Side-chain swaps in a nanobody against a nucleotidyltransferase domain protein

The target was a polymerase beta nucleotidyltransferase domain-containing protein from Caldisericota.

Target sequence: MEEIKKITKILLKKRFITFAILFGSFATHKAKETSDIDLGIFLKKNLTILDLGELVSELETITKRQIDIVTLNKLYEENPSFAYSIITTGKVLFTKDKNALSEYKTKVFLYYFDFKPTLRLINEAFIKRISEGRIGDRNYTG

Starting nanobody: QVQLVETGGGLVQPGGSLRLSCTASGFTFSSYVSTWYRQAPGKQRELVAVIMRSSGRTNYTDSVRGRFTISRDNTKNMVYLQMNSLKPEDTAVYYCNVNGGESWGQGTQVTVSS

Folding the sequences together gives this model.
């Protein structure tokens, strides 16, 4: 997957990207020769729509593949199911801030279980495991 | 100069259908992940449908999966939401956007009542 290495190198150079996650067929080893590359990015600062389109174009030029970019910053509250799918099936390409990534994953879990009423029985069992001091006890204050 | 216009809302009985349309100016949907959101009174805005710009793969919130279909027409710079088997809980103002977009249109009201 030489395309993924090229993408990672480019995204690392962007100061406004804190972490990036590969998802979709490339992350699940189901990519085909014509498959698109799906990327979640967590931004240090908002991009304009035009700046975001320019990043897509740069990556497409280098990889010769179509690129989908999903900004992660608000996704955990706007569509917890989509955010959950990305963090549970995706592969982290890099993070410049391990605490920011860990906090993001925690928010995704909290929102996902709050927004899935059909999973409430399962959610109660999962929250009990979290209260045993694994993920939830690591919420950060600075 | 980024502008989004939603149309196609209305009053419909449970089980009915509506097709929402979205046009944009100042950018083209073909370069972005396109989205539909909804917001009911007193509730948080929900991202109900996503279509990946290149693969055409879609994502839906669980409450609408199998009933709603997002699509796009890149030649007309339009995004659509086909809503079937509508339920009272689908009542909301619906907005189109792109992922990461900060500009919002006025939205279009969908009301499902018996």
């Amino acid at each position: 997957m030489e395309e993924i290495k090229k993408i990672t190198k480019i995204l690392l150079k962007k100061r406004f990207i804190t972490f990036a996650i590969l998802f979709g067929s490339f992350a699940t080893h189901k990519a085909k020769e014509t498959s698109d590359i799906d990327l979640g990015i967590f931004l240090k600062k908002n991009l304009t729509i035009l700046d975001l389109g320019e990043l897509v174009s740069e990556l497409e030029t280098i990889t010769k593949r179509q690129i989908d970019i999903v900004t992660l910053n608000k996704l955990y509250e706007e569509n917890p199911s989509f955010a959950y799918s990305i963090i549970t099936t995706g592969k982290v390409l890099f993070t410049k801030d391990k605490n920011a990534l860990s906090e993001y994953k925690t928010k995704v879990f909290l929102y996902y279980f709050d927004f899935k009423p059909t999973l409430r029985l399962i959610n109660e069992a999962f929250i009990k495991r979290i209260s045993e001091g694994r993920i939830g006890d690591r919420n950060y204050t600075g | 100069q980024v502008q989004l216009v939603e149309t196609g809302g209305g009053l419909v009985q449970p089980g009915g259908s509506l097709r929402l349309s979205c046009t944009a100016s100042g950018f083209t949907f073909s370069s972005y992940v396109s989205t539909w959101y909804r917001q009911a009174p007193g509730k948080q805005r929900e991202l109900v449908a996503v279509i990946m710009r290149s693969s055409g793969r879609t994502n839906y919130t669980d409450s609408v999966r199998g009933r709603f279909t997002i699509s796009r027409d890149n030649t007309k710079n339009m995004v659509y939401l086909q809503m079937n088997s509508l339920k009272p809980e689908d009542t909301a103002v619906y907005y189109c956007n792109v992922n990461g977009g900060e500009s919002w249109g006025q939205g279009t009201q969908v009301t499902v009542s018996s």

All structures and binding changes described here were predicted by computation, and none was measured.

The first design made the swap Gly26Glu in CDR1 of the nanobody (numbered sequentially along the chain), where the glycine only grazed target Leu50. The swap was predicted to be strongly deleterious, and no reliable complex emerged. So faint a contact hardly explained this, but the loop may have needed a backbone shape that glycine adopts most easily.

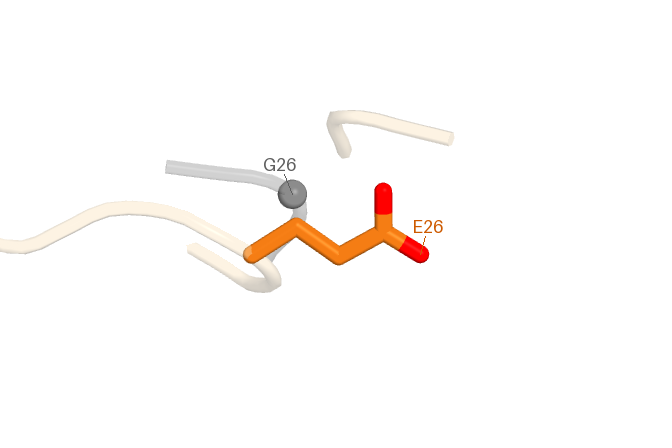
Gly26Glu in close-up, with the old residue gray and the new one orange; target residues, blue in these views, are too distant to appear here. Throughout, dashed lines are the polar contacts of just the one model drawn; the text follows the consensus of the predictions, so the two can differ.

Ser54Tyr replaced a CDR2 serine that hydrogen-bonded to target Asp36 and Asp68 and rested against Gln66. This design was far inferior by the score to the running best, still the starting nanobody. It had no dependable binding mode, perhaps because an aromatic ring could not fit where a short hydroxyl side chain had sat.

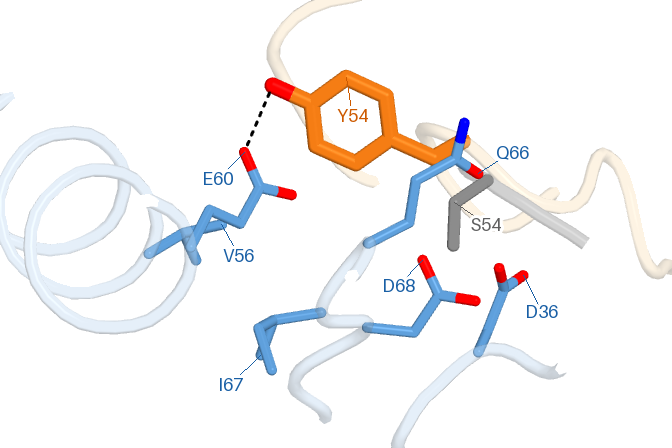
Ser54Tyr, with target Asp36, Glu60, Gln66 and Asp68.

Ser54Arg put a positive charge in place of the same serine, beside the same target aspartates. The predicted effect was strongly negative, and the nanobody could not be placed with confidence. Arginine often pairs well with aspartate, so size probably mattered more here than complementary charge.

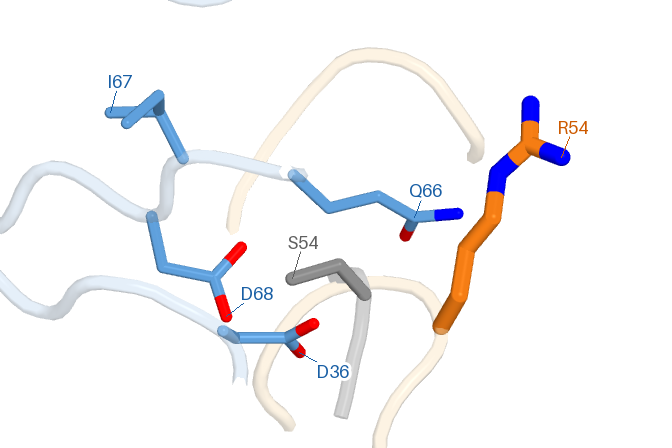
Ser54Arg, with target Asp36, Gln66, Ile67 and Asp68.

The next design combined Val33Ile/Met52Leu/Arg53Lys. Val33 had brushed target residues 68 to 70, and Met52 had lain against target Phe23, Asp68 and Val70. Arg53 had formed a salt bridge with target Glu60 and hydrogen bonds with Ile67 and Asp68. The design underperformed the running best in silico. Lys53 kept the arginine's partners and Ile33 settled against Asp68 and Val70, but Leu52 reached only Asp68. Elsewhere, nanobody Gly100 gained a backbone hydrogen bond to target Thr71, while bonds to target Asn79 disappeared. Losing the flexible methionine's nonpolar contacts was a plausible cause, although no swap was tested alone.

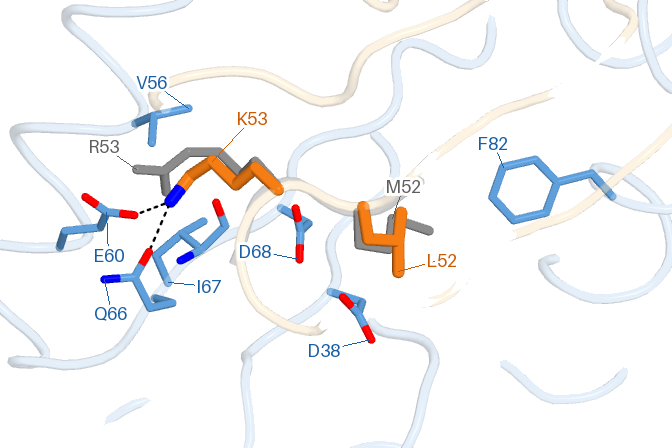
Met52Leu and Arg53Lys, with target Glu60, Ile67, Asp68 and Phe82.

Ser31Phe/Ser54Val/Arg57Lys changed a serine that skimmed target Val56, the serine bonded to target Asp36 and Asp68, and an arginine paired with target Asp38. It was predicted to impair binding severely and gave no credible complex. Valine lacks serine's hydroxyl, which may have been enough, but the other swaps could have contributed.

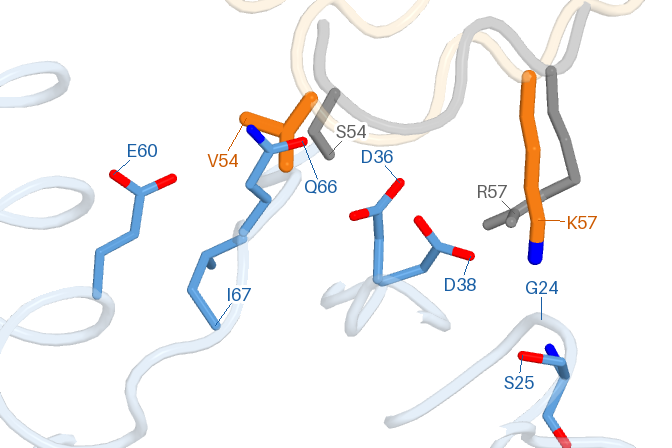
Ser54Val and Arg57Lys superimposed on the earlier design's pose, near target Asp36, Asp38 and Gln66.

Gly101Trp added a large ring in CDR3, where glycine had made only glancing contact with target Ile49. The design was inferior by the score. The tryptophan did lie against Ile49, and neighboring Glu102 traded its hydrogen bond to target Asn46 for a salt bridge with target Lys74. These contacts did not explain the decline, which may have reflected strain in the loop.

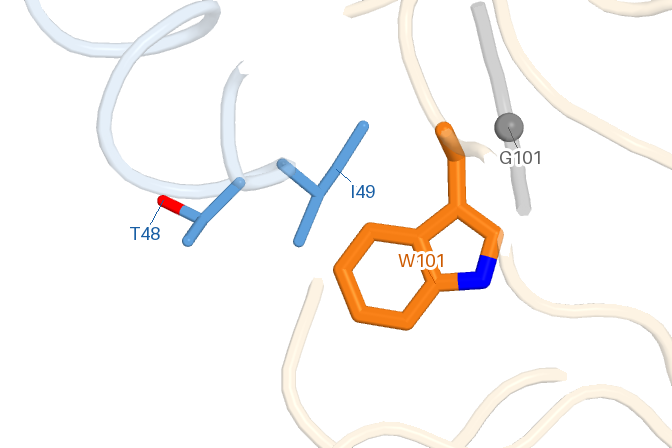
Gly101Trp beside target Thr48 and Ile49.

Arg53Asn/Asn99Val/Gly100Gln altered two loops. Arg53 had paired with target Glu60, Asn99 had contacted target Val70 and hydrogen-bonded to Thr71, and Gly100 had just reached Thr71. The combination was predicted to be highly deleterious, leaving the binding mode unresolved. Asparagine cannot form a salt bridge and a valine side chain cannot hydrogen-bond, so both loops probably lost polar anchors.

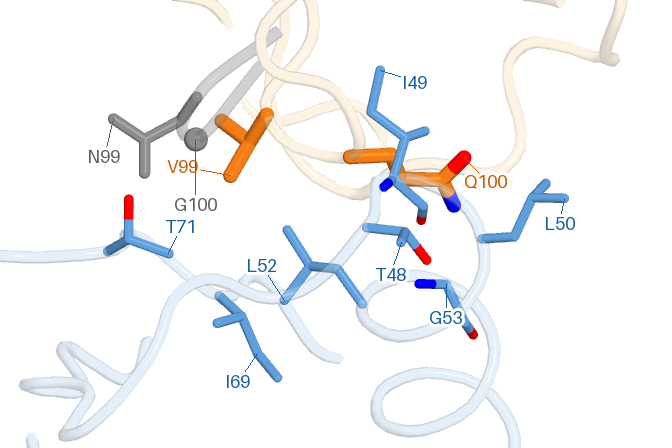
Asn99Val and Gly100Gln overlaid on the earlier design's pose, with target Ile49, Ile69 and Thr71.

Val98Leu lengthened a CDR3 side chain that sat against target Ile49. The design underperformed by a wide margin in silico, and no trustworthy interface was found. Both residues are hydrophobic, so the likely difficulty was shape: leucine reaches farther and branches farther from the backbone.

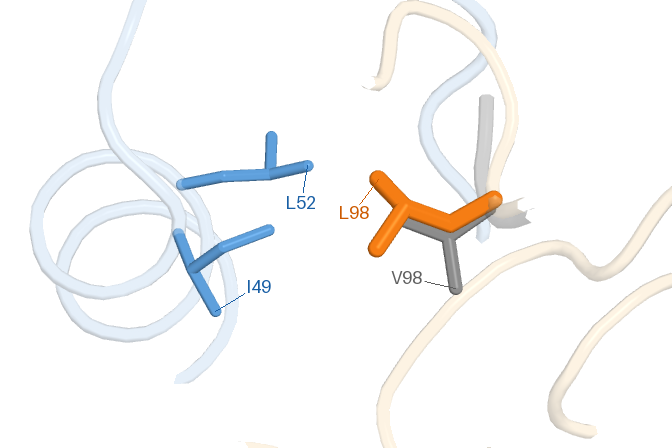
Val98Leu next to target Ile49 and Leu52.

In Asn59Tyr/Asn99Val/Glu102Gln, the old residues had hydrogen-bonded to target Asn79, Thr71 and Asn46, respectively. The predicted effect was negative. Tyr59 retained contact with target Phe82 and Val99 with target Val70, but neither kept its hydrogen bonding, while Gln102 switched to the backbone of target Leu47. Nanobody Tyr32 also lost touch with target Leu52. Packing apparently could not replace the polar contacts, although the cost could not be assigned to one swap.

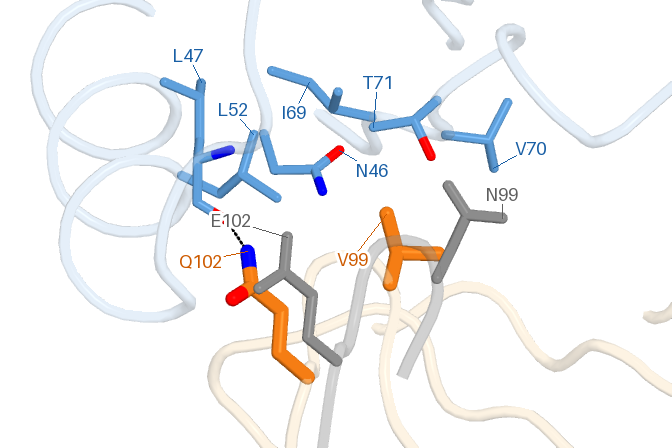
Asn99Val and Glu102Gln, with target Asn46, Leu47, Val70 and Thr71.

Ser55Arg/Arg57Tyr/Asn99Gln came next. The Ser55 backbone had bonded to target Asp36, Arg57 had paired with target Asp38, and Asn99 had engaged target Val70 and Thr71. The design was far inferior by the score and yielded no convincing complex. Removing the Arg57 charge from an acidic patch was one possible reason, and crowding at position 55 another.

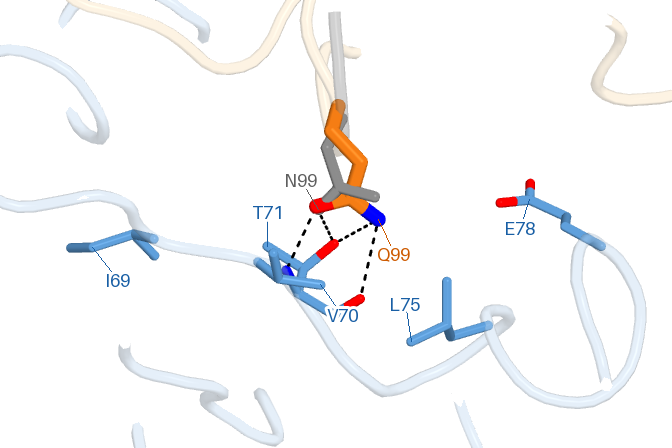
Asn99Gln from the triple swap, with target Val70, Thr71, Leu75 and Glu78.

Asn99Gln was then made alone, adding a methylene to the amide side chain that met target Val70 and Thr71. It was predicted to improve binding, and this design became the running best. Gln99 made the same kinds of contact, including hydrogen bonds to the backbone and side chain of Thr71, so its extra reach may simply have eased their geometry. The preceding failure therefore probably involved the swaps at position 55 or 57.

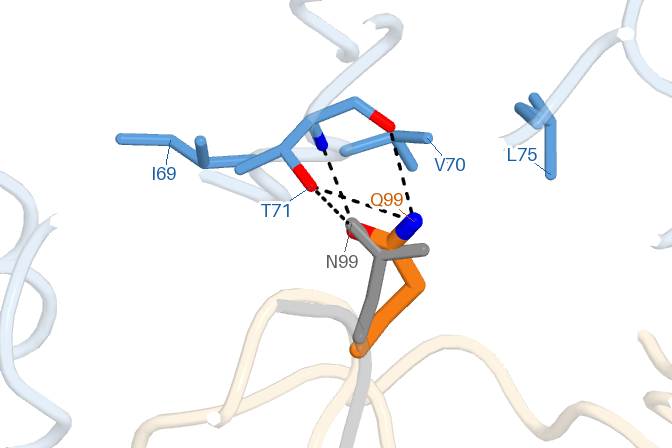
Asn99Gln alone, with target Ile69, Val70, Thr71 and Leu75.

On the Gln99 background, Ser54Leu replaced the serine that still bonded to target Asp36 and Asp68. The swap was predicted to be strongly deleterious, with no reliable placement of the nanobody. Aromatic, charged and aliphatic replacements had now all fared badly, suggesting that this site required a small polar residue.

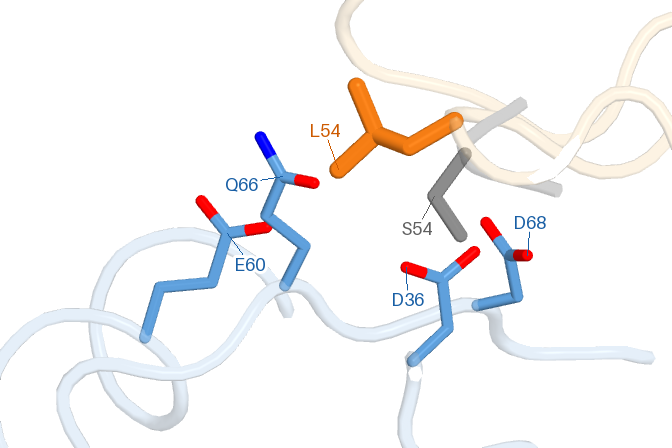
Ser54Leu among target Asp36, Glu60, Gln66 and Asp68.

Val98Pro returned to the valine that leaned on target Ile49. It was predicted to be neutral and was not carried forward. Pro98 preserved the contact. Proline is close to valine in size, which may explain why it was tolerated where leucine was not.

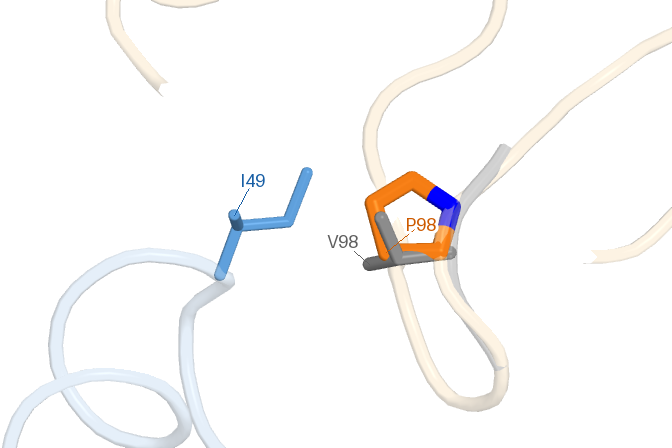
Val98Pro beside target Ile49.

Val50Tyr/Arg53Asn/Ser55Lys changed CDR2 residues that had, in turn, touched target Phe82, paired with Glu60 and bonded through the backbone to Asp36. The design greatly underperformed the running best in silico, and its binding mode was uncertain. It shared Arg53Asn with an earlier poor design, hinting that the salt bridge mattered, though added bulk at position 50 or 55 could also have interfered.

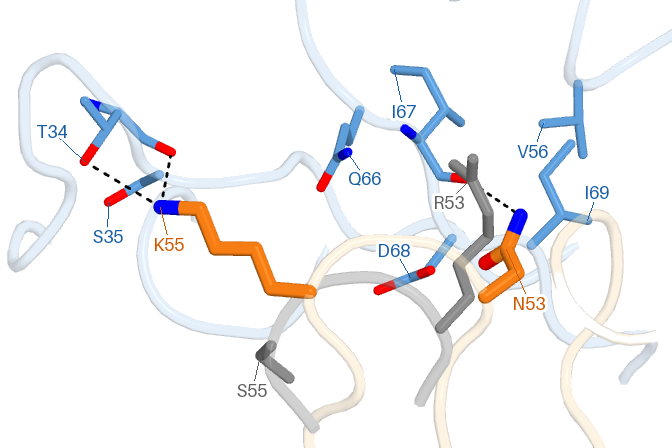
Arg53Asn and Ser55Lys, with target Ser35, Gln66, Ile67 and Asp68.

Phe29Leu/Ser55Thr/Glu102Asp involved a phenylalanine with no lasting target contact, the serine whose backbone bonded to target Asp36, and a glutamate resting on target Asn46. The design was superior by the score and became the running best, adding all three swaps to Gln99. Neither Leu29 nor Thr55 held a consistent contact, Asp102 only grazed target residues 47 to 49, and nanobody Ser54 lost its packing against Asp36. The contacts thus offered no explanation for the gain, and no single swap could be credited.

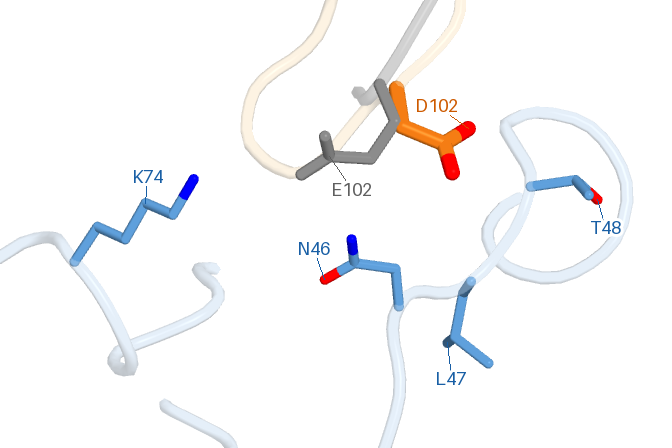
Glu102Asp, with target Asn46, Leu47, Thr48 and Lys74.

Ser31Tyr/Val98Arg/Gln99Tyr enlarged residues that had, respectively, brushed target Val56, pressed against Ile49 and hydrogen-bonded to Thr71. It was predicted to impair binding greatly relative to the new running best, and no well-defined complex resulted. A long charged side chain probably suited the nonpolar site at position 98 poorly, and tyrosine was unlikely to reproduce the amide's bonding at 99.

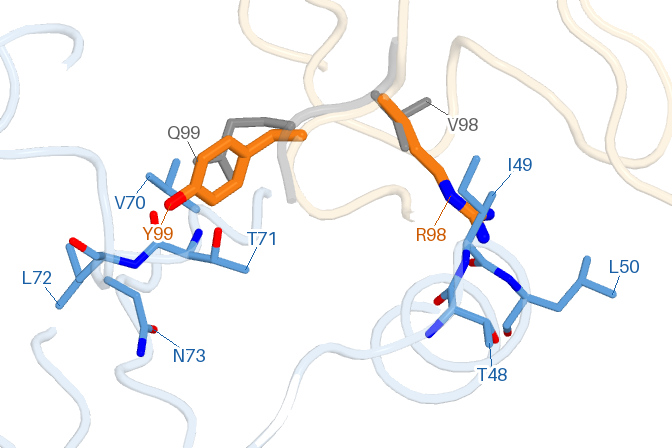
Val98Arg and Gln99Tyr mapped onto the earlier design's pose, near target Ile49, Val70 and Thr71.

Thr55Gly removed a CDR2 side chain that had no persistent contact with the target. The swap was predicted to be beneficial and was kept in the running best. Gly55 made no regular contact either, and nanobody Asn59 lost its hydrogen bond to target Asn79. Any benefit was presumably indirect, with glycine perhaps letting the loop turn more comfortably between Ser54 and Arg57.

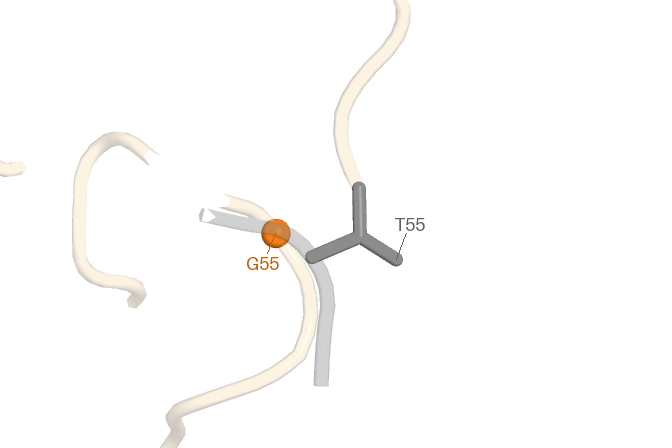
Thr55Gly, with no target residue near enough to be shown.

Gly26Ala/Phe27Leu/Tyr32Ile reworked CDR1. Gly26 had skimmed target Leu50 and Phe27 had rested on target Ile49, while Tyr32 had covered target Ile49, Leu52 and Gly53 and hydrogen-bonded to the Ile49 backbone. The predicted effect was strongly negative, and no dependable interface remained. Loss of the aromatic rings and the tyrosine hydroxyl was a likely cause, although replacing Gly26 had also been costly on its own with glutamate.

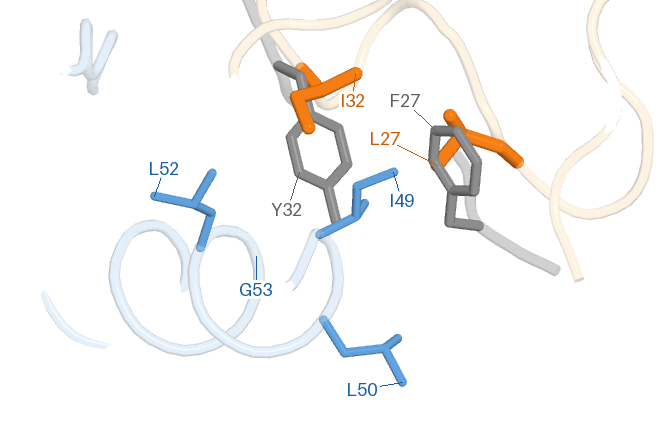
Phe27Leu and Tyr32Ile, with target Ile49, Leu50, Leu52 and Gly53.

The best design overall carried Phe29Leu/Ser55Gly/Asn99Gln/Glu102Asp. It was far superior to the starting nanobody by the score, and its interface was predicted with confidence.

Final nanobody: QVQLVETGGGLVQPGGSLRLSCTASGFTLSSYVSTWYRQAPGKQRELVAVIMRSGGRTNYTDSVRGRFTISRDNTKNMVYLQMNSLKPEDTAVYYCNVQGGDSWGQGTQVTVSS

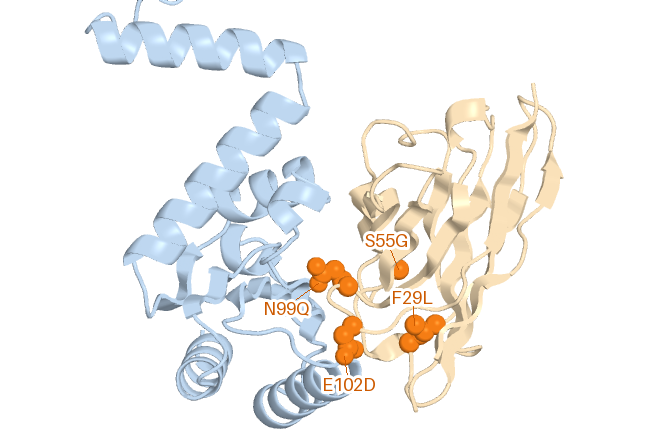
The whole final complex, with the target pale blue, the nanobody pale orange and the side chains that differ from the start as orange spheres.

Taken together, the predictions favored a binder that met the target's acidic patch with a polar, positively charged CDR2. In the final model, nanobody Arg53 paired with target Glu60, Arg57 paired with Asp36, Asp38 and Asp68, and the small Ser54 hydrogen-bonded to Asp36 and Gln66. Beside them, the binder's flexible Met52 reached target Phe23 and Val70, and glycine was preferred to threonine at position 55. The nonpolar patch around target Ile49 was served by the binder's aromatic Phe27 and Tyr32 and a compact valine or proline at 98, while target Thr71 was best matched by glutamine at 99. Framework Tyr37 and Asp62, which engaged target Glu78 and Lys116, were never varied.

The predictions argued against enlarging the binder's Ser54, lengthening Val98, or placing glutamate at 26 or tryptophan at 101. With less certainty, because those swaps came in groups, they also disfavored giving up Met52, the CDR2 arginines or the aromatic rings at 27 and 32.